Mutating an antibody Fv against an ArsR-type protein

The target is an HTH arsR-type domain-containing protein from Verrucomicrobiota.

Target sequence: MIDFDQIDKTIHEKARLSIMTLLASRGEWSFQEMKAELGMSDGNLITHLRTLTAAEFVKEDRDESGNRPRTTYKLTAAGKKAFKNYIDLLESIVKSIKPDA

Starting binder, with heavy (H:) and light (L:) chains each numbered sequentially: VH: QVQLQQSGPRLVRPSQTLSLTCAISGDSISNSKYDWSWIRQSPSRGLEWLGRTFFVDEFLNDYAVSVKSRITVNPDTSRNQFTLQLNSVTPEDTALYYCARIQYVKPGGVGRFLFYWGQGTLVTVSS VL: QSALTQPASVSGSPGQSITISCTGTSSNIGGGYGVNWYQQHPDKAPKVLLYEDSTRRSGVSSRFSGSKSGNTASLTISGLQAEDQADYHCSSYDEELRTVFGGGTKLTVL

Predicted starting complex, target first:
């Protein structure tokens, strides 16, 4: 039986799922890169990023080695684990609806 | 401890620009964890969020639709403060103005709220 | 006009329970984003009591509780005390995740 109480509400939101997916697919993204890829406004994107940061799933990395400081976002270890658990739960849901036999 | 101290004129004539300042102590305006907001309060409309500034390599802004054609929020890192500028004011802009810092928390939905508030500045728009 | 609807006033006697409603639409409260509640005593800035519908800020009495169903959130104050006399504001978010407030409710303790 699928335990729907295990659905992580922080991840189970369209914008935040999209952000977590991008960060999982490529290790780090800048704010402007994510904004362009997801088609989000500044306010919408920063709200979700800071929500994920407060959940400790996402962290900022600041690279000050170049002429201009650059901030990128990446998954934390907790974020990687939470996202994997979320995806595994979705896989279970899909299998319960579309069994191979 | 974080404190927000407001300053600015309390009387503004119609059609002029309302300008208020919020000075921050105990934190930095460029702290990437927080957003810095202006809110106003009137008997007829209650509390009304006006806009915010936040830092991601540069300062960005997000404004309420109702005022976005007239509002500017200007951060100043050297003075660790941010200003509200509201153009072309009318008597309907008479209100108690607050600055505040937005706090983010882990949510089921969107986990944020206004935690640190300035003392408030009553601005009257009148001939 | 406020994006969220609250009663203008409510009253109760010491020791009673009261409930303040905050009603929006599917584009704000009903969109699944959290509701915050603020308490404001006269001549003071608002202070957050609850966030994310029902989570109390540290130091807030368990007499304050919150719930949300559909497009309506509720703040309940049990064991009403004189110091609870204040204005109460709800807030949530619009479709662009900008903060929207209710019109406020004046609580009188009789």
């Amino acid at each position: 039986m699928i335990d729907f109480d295990q659905i992580d509400k922080t991840i189970h939101e369209k914008a935040r799922l999209s952000i977590m997916t991008l960060l999982a697919s490529r290790g780090e993204w800048s704010f402007q890169e994510m904004k362009a890829e997801l088609g989000m406004s500044d306010g919408n994107l920063i709200t979700h990023l800071r929500t994920l940061t407060a959940a400790e799933f996402v962290k900022e990395d600041r690279d000050e080695s170049g002429n201009r400081p650059r901030t990128t976002y990446k998954l934390t270890a907790a974020g990687k684990k939470a996202f994997k658990n979320y995806i595994d739960l979705l896989e279970s849901i899909v299998k319960s609806i579309k069994p191979d036999a | 401890q974080v404190q927000l101290q407001q300053s600015g004129p309390r009387l503004v004539r119609p059609s002029q620009t309302l300008s208020l300042t919020c000075a921050i102590s105990g934190d930095s305006i460029s702290n990437s964890k927080y957003d810095w907001s202006w809110i106003r309060q009137s008997p007829s409309r209650g509390l009304e969020w006006l806009g915010r500034t936040f830092f991601v390599d540069e300062f960005l802004n997000d404004y309420a639709v109702s005022v976005k054609s007239r509002i500017t929020v200007n951060p100043d890192t050297s003075r660790n403060q941010f200003t509200l500028q509201l153009n072309s004011v009318t008597p309907e802009d008479t209100a108690l103005y607050y600055c505040a810092r937005i706090q983010y928390v882990k949510p089921g939905g969107v986990g944020r709220f206004l935690f640190y508030w300035g003392q408030g500045t009553l601005v009257t728009v009148s001939s | 006009q406020s994006a969220l609807t609250q009663p203008a006033s409510v009253s109760g006697s010491p020791g009673q329970s009261i409930t303040i409603s905050c009603t929006g639409t599917s584009s704000n409260i009903g969109g699944g984003y959290g509701v915050n509640w603020y308490q404001q005593h006269p001549d003071k800035a608002p202070k957050v009591l609850l966030y994310e519908d029902s989570t109390r800020r540290s130091g807030v009495s368990s007499r304050f509780s919150g719930s949300k169903s559909g497009n309506t959130a509720s703040l309940t104050i049990s064991g009403l005390q004189a110091e609870d006399q204040a204005d109460y504001h709800c807030s949530s978010y619009d479709e662009e995740l900008r903060t929207v407030f209710g019109g406020g409710t004046k609580l009188t303790v009789l």

Every structure and outcome here is a computed prediction, not a laboratory measurement.

Step 1. In CDR-L1, L:Tyr33 rests against the target's Glu13 and hydrogen bonds to it. If we introduce L:Y33R, should we expect the binder to improve?

Result: No, expect a steep decline. No reliable pose emerges. Arginine looks like a natural partner for glutamate, but its long, charged side chain may fit these surroundings poorly.

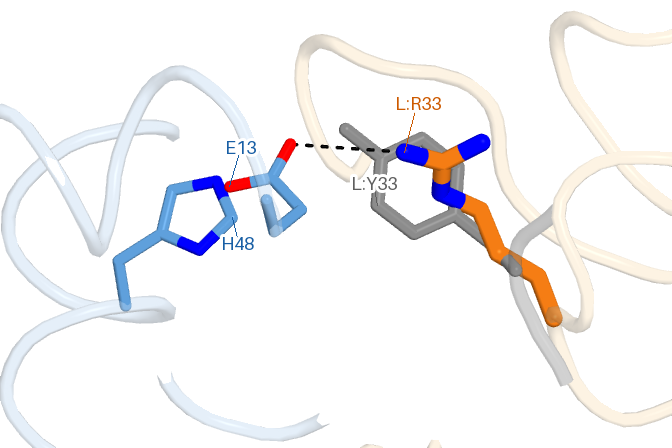
L:Y33R beside target Glu13 and His48, with the old side chain gray, the new one orange and target residues blue. The close-ups each come from a single predicted structure, whose polar contacts are dashed; only those that persist from model to model count as bonds in the text.

Step 2. In CDR-H2, H:Phe55 only grazes target Arg50 and Arg62. Is the H:F55L version a better binder than the parent sequence?

Result: Yes, it is predicted to be better, and it becomes the parent sequence. Leucine lies against Arg62 and makes a backbone hydrogen bond to Arg50. Backbone bonds also form from H:Val56 to target Arg62 and Thr71, and from H:Asp57 to Arg62, although H:Asp57 loses some contact with Thr71 and H:Tyr34 loses its bond to Arg50. The smaller side chain probably lets the loop settle against the target's strands.

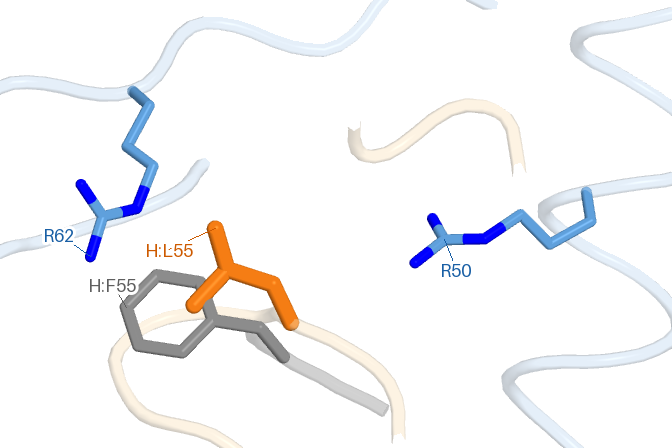
H:F55L with target Arg50 and Arg62.

Step 3. Next door, H:Phe54 presses against target Asp42 and Ile46. Would H:F54D bind better or worse than the parent sequence?

Result: Far worse, by prediction. The binder cannot be placed with confidence. Aspartate likely removes nonpolar cover from Ile46 while bringing a repelling charge near Asp42.

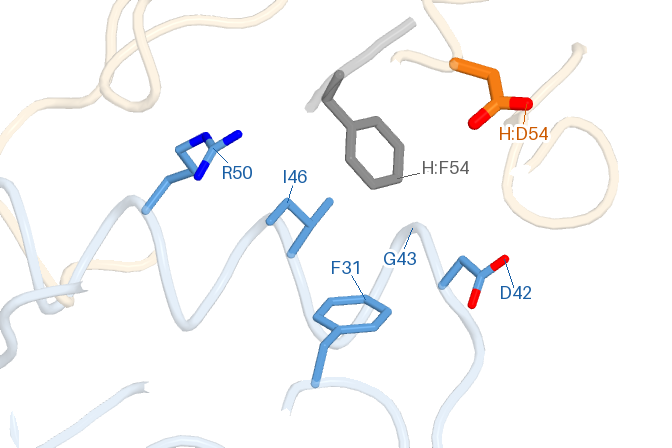
H:F54D laid onto the earlier pose, with target Asp42, Ile46 and their neighbors.

Step 4. In CDR-H1, H:Ser32 hydrogen bonds to target Glu60 and, through its backbone, to Arg50. What would you anticipate from H:S32R?

Result: Essentially no change in predicted binding, so serine stays. Arginine keeps the backbone bond and forms a salt bridge with Glu60, but also lies against the target's positive Arg62. Attraction and repulsion may cancel.

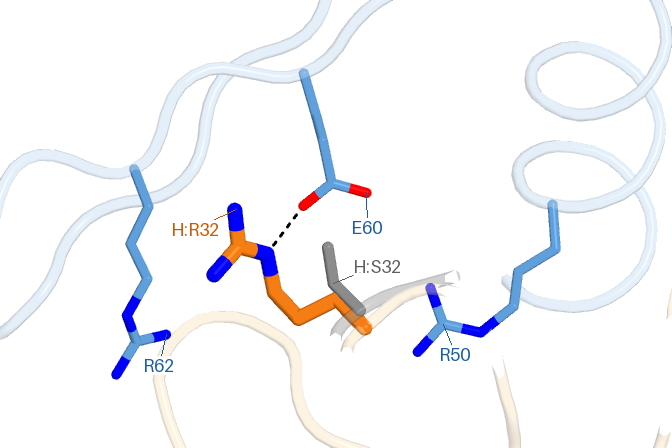
H:S32R with target Arg50, Glu60 and Arg62.

Step 5. Return to H:Phe54, lying over target Asp42 and Ile46. Does H:F54L bring about stronger binding?

Result: No, predicted binding weakens sharply, with no dependable pose. Leucine is hydrophobic too, which suggests that this patch of helix needs the ring's size or flat shape.

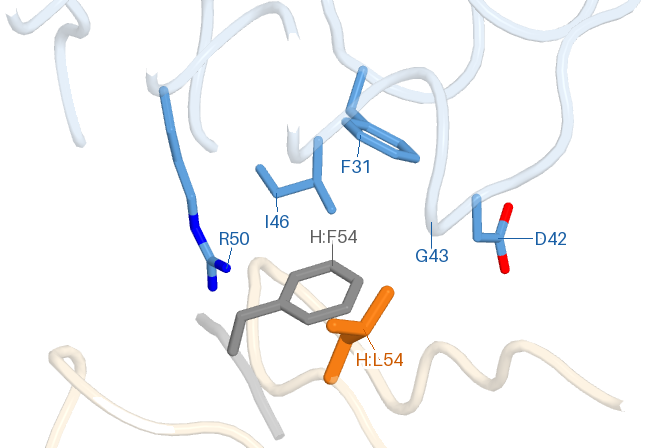
H:F54L among target Phe31, Asp42, Gly43, Ile46 and Arg50.

Step 6. In CDR-H3, H:Tyr104 leans on target Thr47 and Arg50. Should we expect an improvement from H:Y104G?

Result: No, expect a large decline. The modelled complex is too uncertain to read. Glycine removes the whole packing surface and may also loosen the loop.

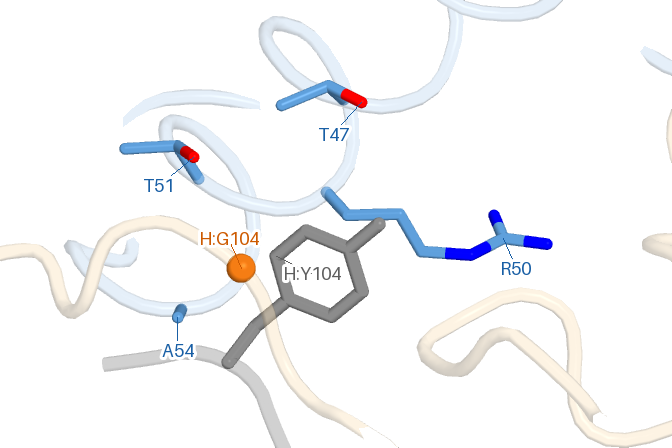
H:Y104G laid onto the earlier pose, with target Thr47, Arg50, Thr51 and Ala54.

Step 7. In CDR-H2, H:Asp57 touches target Arg70, hydrogen bonds to the backbone of Thr71, and uses its own backbone to bond to Arg62. Is the H:D57P version the better binder?

Result: No, it is predicted to be much poorer, and finds no convincing pose. Proline has neither a backbone NH nor a polar side chain, and its ring restricts the backbone, so it plausibly disrupts the pairing with the target's strands.

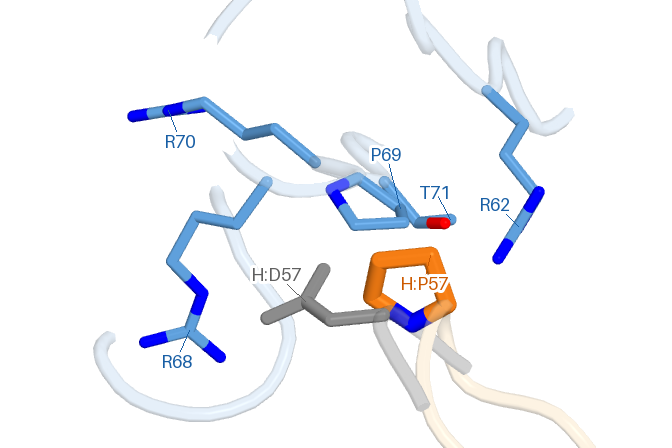
H:D57P laid onto the earlier pose, near target Arg62, Arg70 and Thr71.

Step 8. In the same loop, H:Arg52 hydrogen bonds to target Thr47 and the backbone of Gly43. Would H:R52Q bind better or worse?

Result: Much worse in the prediction, which gives no trustworthy placement. Glutamine can form hydrogen bonds, but it is shorter and neutral, and may fail to bridge these turns of the helix.

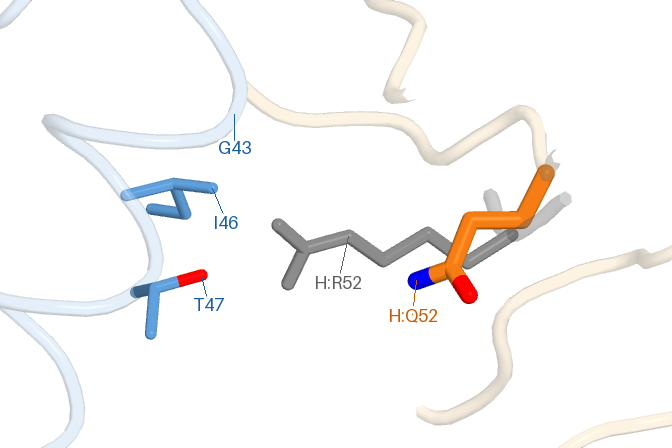
H:R52Q with target Gly43, Ile46 and Thr47.

Step 9. H:Leu60, also in CDR-H2, sits against target Phe31 and Asp42. If you tried H:L60N, what would you anticipate?

Result: A large predicted decline, with the binder's position unresolved. Asparagine is close to leucine in size, but its polar amide is probably a poor partner for the ring of Phe31.

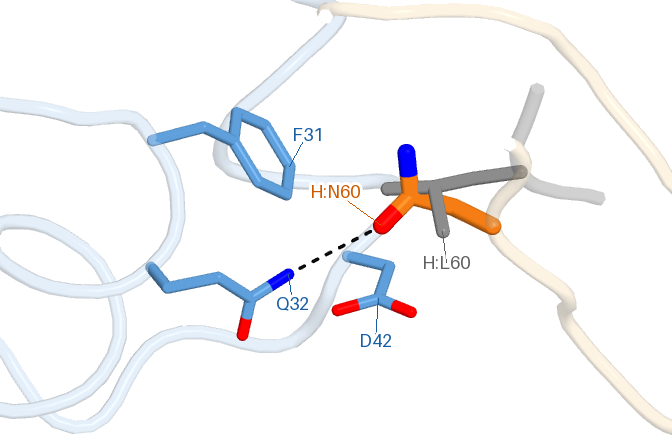
H:L60N with target Phe31, Gln32 and Asp42.

Step 10. In CDR-H3, H:Gly108 makes a backbone hydrogen bond to target Arg16. Does H:G108P strengthen binding?

Result: Yes, stronger binding is predicted, and the mutation joins H:F55L in the parent sequence. Proline keeps the bond and adds packing against target Lys9, while H:Asp57 slips off target Arg70. Besides offering nonpolar surface, the ring may hold the loop in a useful shape.

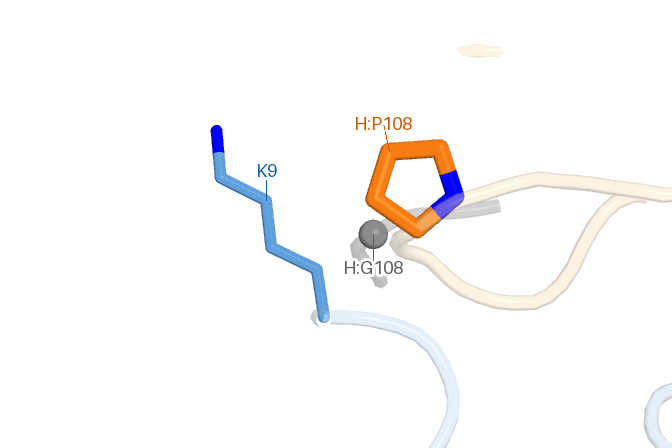
H:G108P beside target Lys9.

Step 11. H:Phe54 still covers target Asp42 and Ile46. If we introduce H:F54K, should the binder improve?

Result: No, expect a severe decline. No credible pose appears, although lysine could in principle pair with Asp42. With acidic, aliphatic and basic replacements all faring badly, the aromatic ring seems to be what matters.

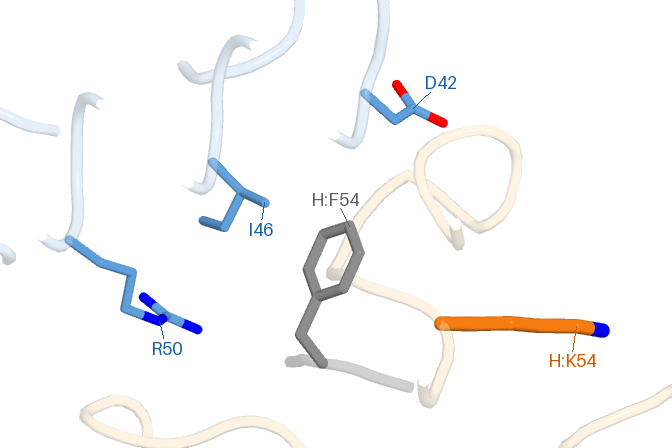
H:F54K laid onto the earlier pose, with target Asp42, Ile46 and Arg50.

Step 12. In the current parent sequence, H:Leu60 packs only against target Phe31. Does H:L60V make a better binder?

Result: No, a far poorer one is predicted. Valine touches target Asp42 instead of Phe31. Elsewhere, H:Phe54 and H:Arg112 gain packing, and L:Tyr33 loses its bond to target Glu13. Taken with asparagine, this suggests that Phe31 needs a partner both nonpolar and long enough to reach it.

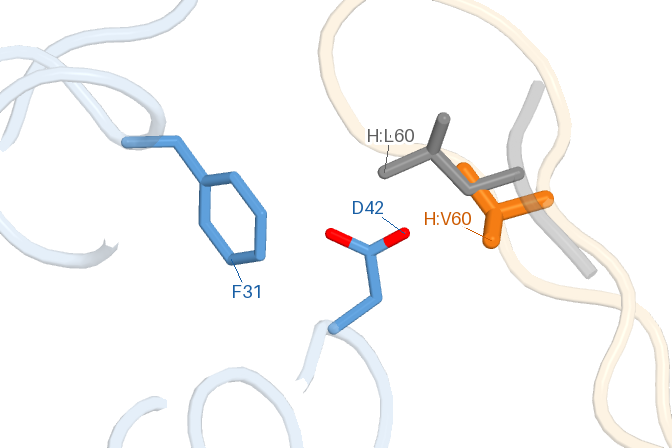
H:L60V with target Phe31 and Asp42.

Step 13. Consider again H:Tyr104, against target Thr47 and Arg50. Would H:Y104F bind better or worse than the parent sequence?

Result: Worse, as modelled. The ring keeps both contacts and H:Phe113 comes to touch Thr47, but hydrogen bonds disappear from H:Pro108 to target Arg16, H:Arg112 to Thr47, and L:Tyr33 to Glu13. The hydroxyl may help organize nearby loops, though the ring's own contacts do not explain the decline.

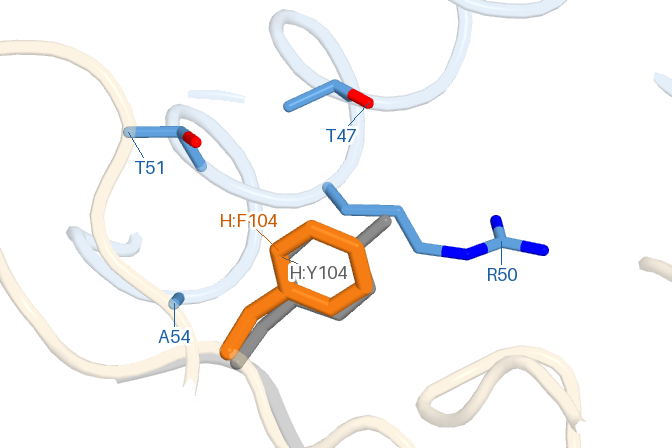
H:Y104F with target Thr47, Arg50, Thr51 and Ala54.

Step 14. H:Leu55 lies against target Arg62 and bonds through its backbone to Arg50. What outcome would you anticipate for H:L55Y?

Result: A decline in predicted binding. Tyrosine scarcely meets either arginine, and the backbone bonds that H:Val56 and H:Asp57 gained in step 2 vanish, although H:Asp57 recovers contacts with target Arg70 and Thr71. As with phenylalanine, a bulky ring seems to keep the loop from seating closely.

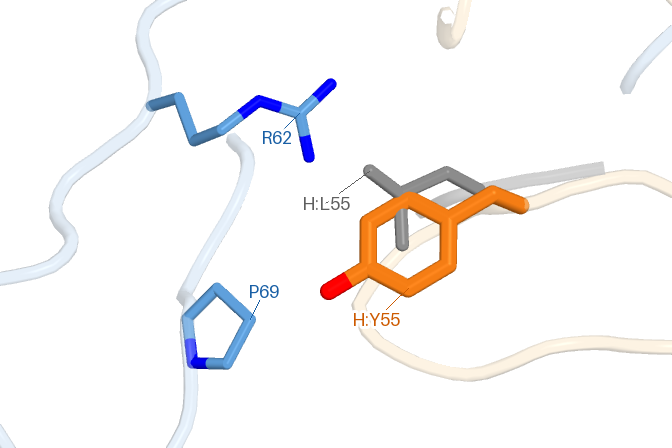
H:L55Y with target Arg62 and Pro69.

Step 15. The parent sequence retains H:Tyr104 on target Thr47 and Arg50. Does H:Y104T bring about stronger binding?

Result: No, computed binding weakens greatly. Threonine only brushes Thr47. Despite some new contacts elsewhere, H:Arg52 loses its bond to Thr47 and H:Leu55 its bond to Arg50. A hydroxyl on a short side chain apparently cannot stand in for tyrosine's reach and surface.

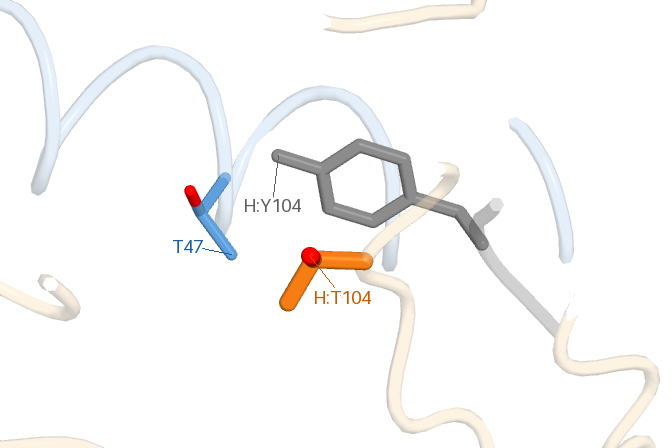
H:Y104T near target Thr47, with the old binder laid onto the new pose.

Step 16. L:Tyr33 now touches target His48 as well as Glu13, to which it still hydrogen bonds. Should we expect L:Y33P to improve the binder?

Result: No, expect no meaningful change, so tyrosine stays. Proline makes no lasting target contact, and CDR-H3 rearranges its packing: H:Val110 meets target Lys9 and Thr10 and H:Arg112 rests on Thr47, while H:Lys106, H:Pro107 and H:Pro108 lose contacts. Tyrosine seems dispensable, so the trouble in step 1 may have been arginine itself, though the parent sequence differed then.

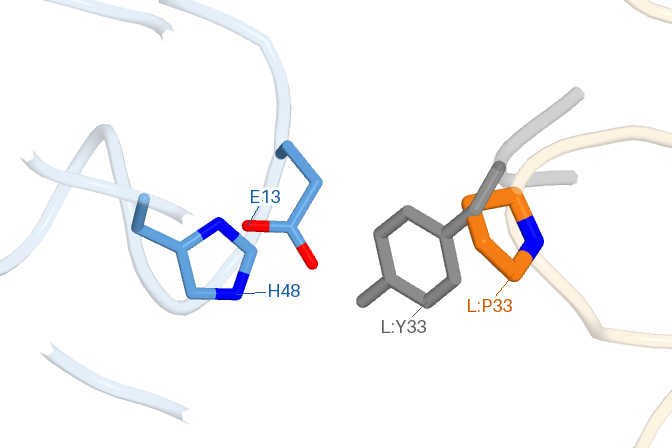
L:Y33P with target Glu13 and His48.

Step 17. In CDR-H3, H:Pro107 rests on target Thr51. Is the H:P107S version a better binder than the parent sequence?

Result: Yes, it is predicted to be better, and the mutation is kept. Serine trades that packing for backbone hydrogen bonds to target Thr10 and Arg16. With proline now next door, a more flexible residue may let the backbone turn toward these partners.

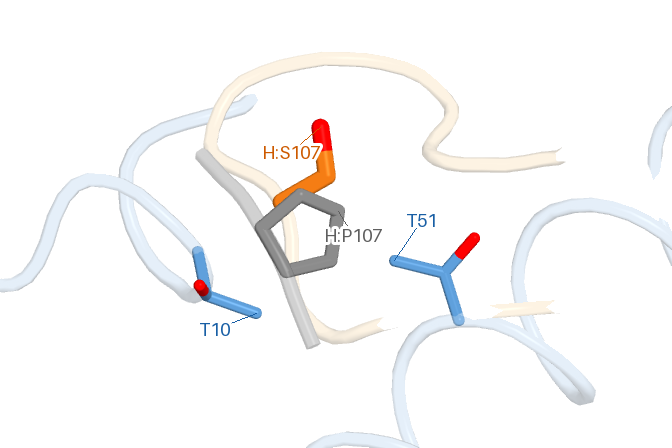
H:P107S with target Thr10 and Thr51.

The best design of the series carries H:F55L, H:P107S and H:G108P. Its interface is confidently modelled, and it is predicted to bind far better than the start.

Final sequence: VH: QVQLQQSGPRLVRPSQTLSLTCAISGDSISNSKYDWSWIRQSPSRGLEWLGRTFLVDEFLNDYAVSVKSRITVNPDTSRNQFTLQLNSVTPEDTALYYCARIQYVKSPGVGRFLFYWGQGTLVTVSS VL: QSALTQPASVSGSPGQSITISCTGTSSNIGGGYGVNWYQQHPDKAPKVLLYEDSTRRSGVSSRFSGSKSGNTASLTISGLQAEDQADYHCSSYDEELRTVFGGGTKLTVL

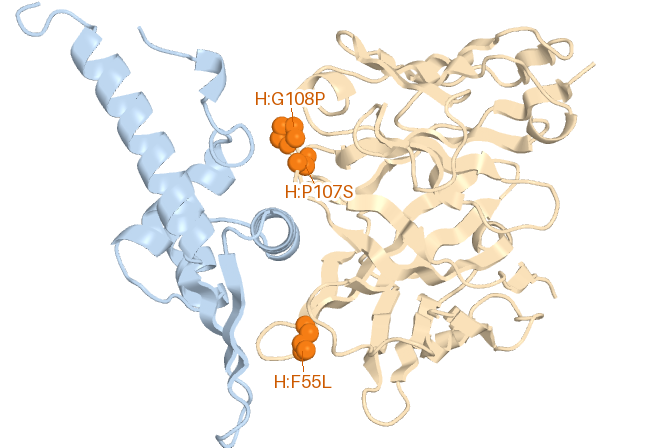
The whole final complex, with the target pale blue, the binder pale orange and side chains that differ from the start as orange spheres.

What, then, does this target want? Along its helix from Asp42 to Arg50, the predictions favor an aromatic ring at H:Phe54, both ring and hydroxyl at H:Tyr104, and a long hydrogen bond donor at H:Arg52. Target Phe31 is best served by the nonpolar reach of H:Leu60. H:Asp35 forms a salt bridge with target Arg50, and L:Leu97 covers target Asn44, Thr47 and His48, though no step tests either.

At the target's strands, the predictions favor leucine over an aromatic residue at H:55, and aspartate over proline at H:57, allowing backbone bonds to Arg62 and Thr71. Near target Lys9, Thr10 and Arg16, they favor H:Ser107 followed by a rigid H:Pro108. They argue against shrinking the side chains that face the helix and Phe31, and against adding a positive charge merely because an acidic target residue is close, which brings no predicted gain at H:32 and large predicted losses at H:54 and L:33.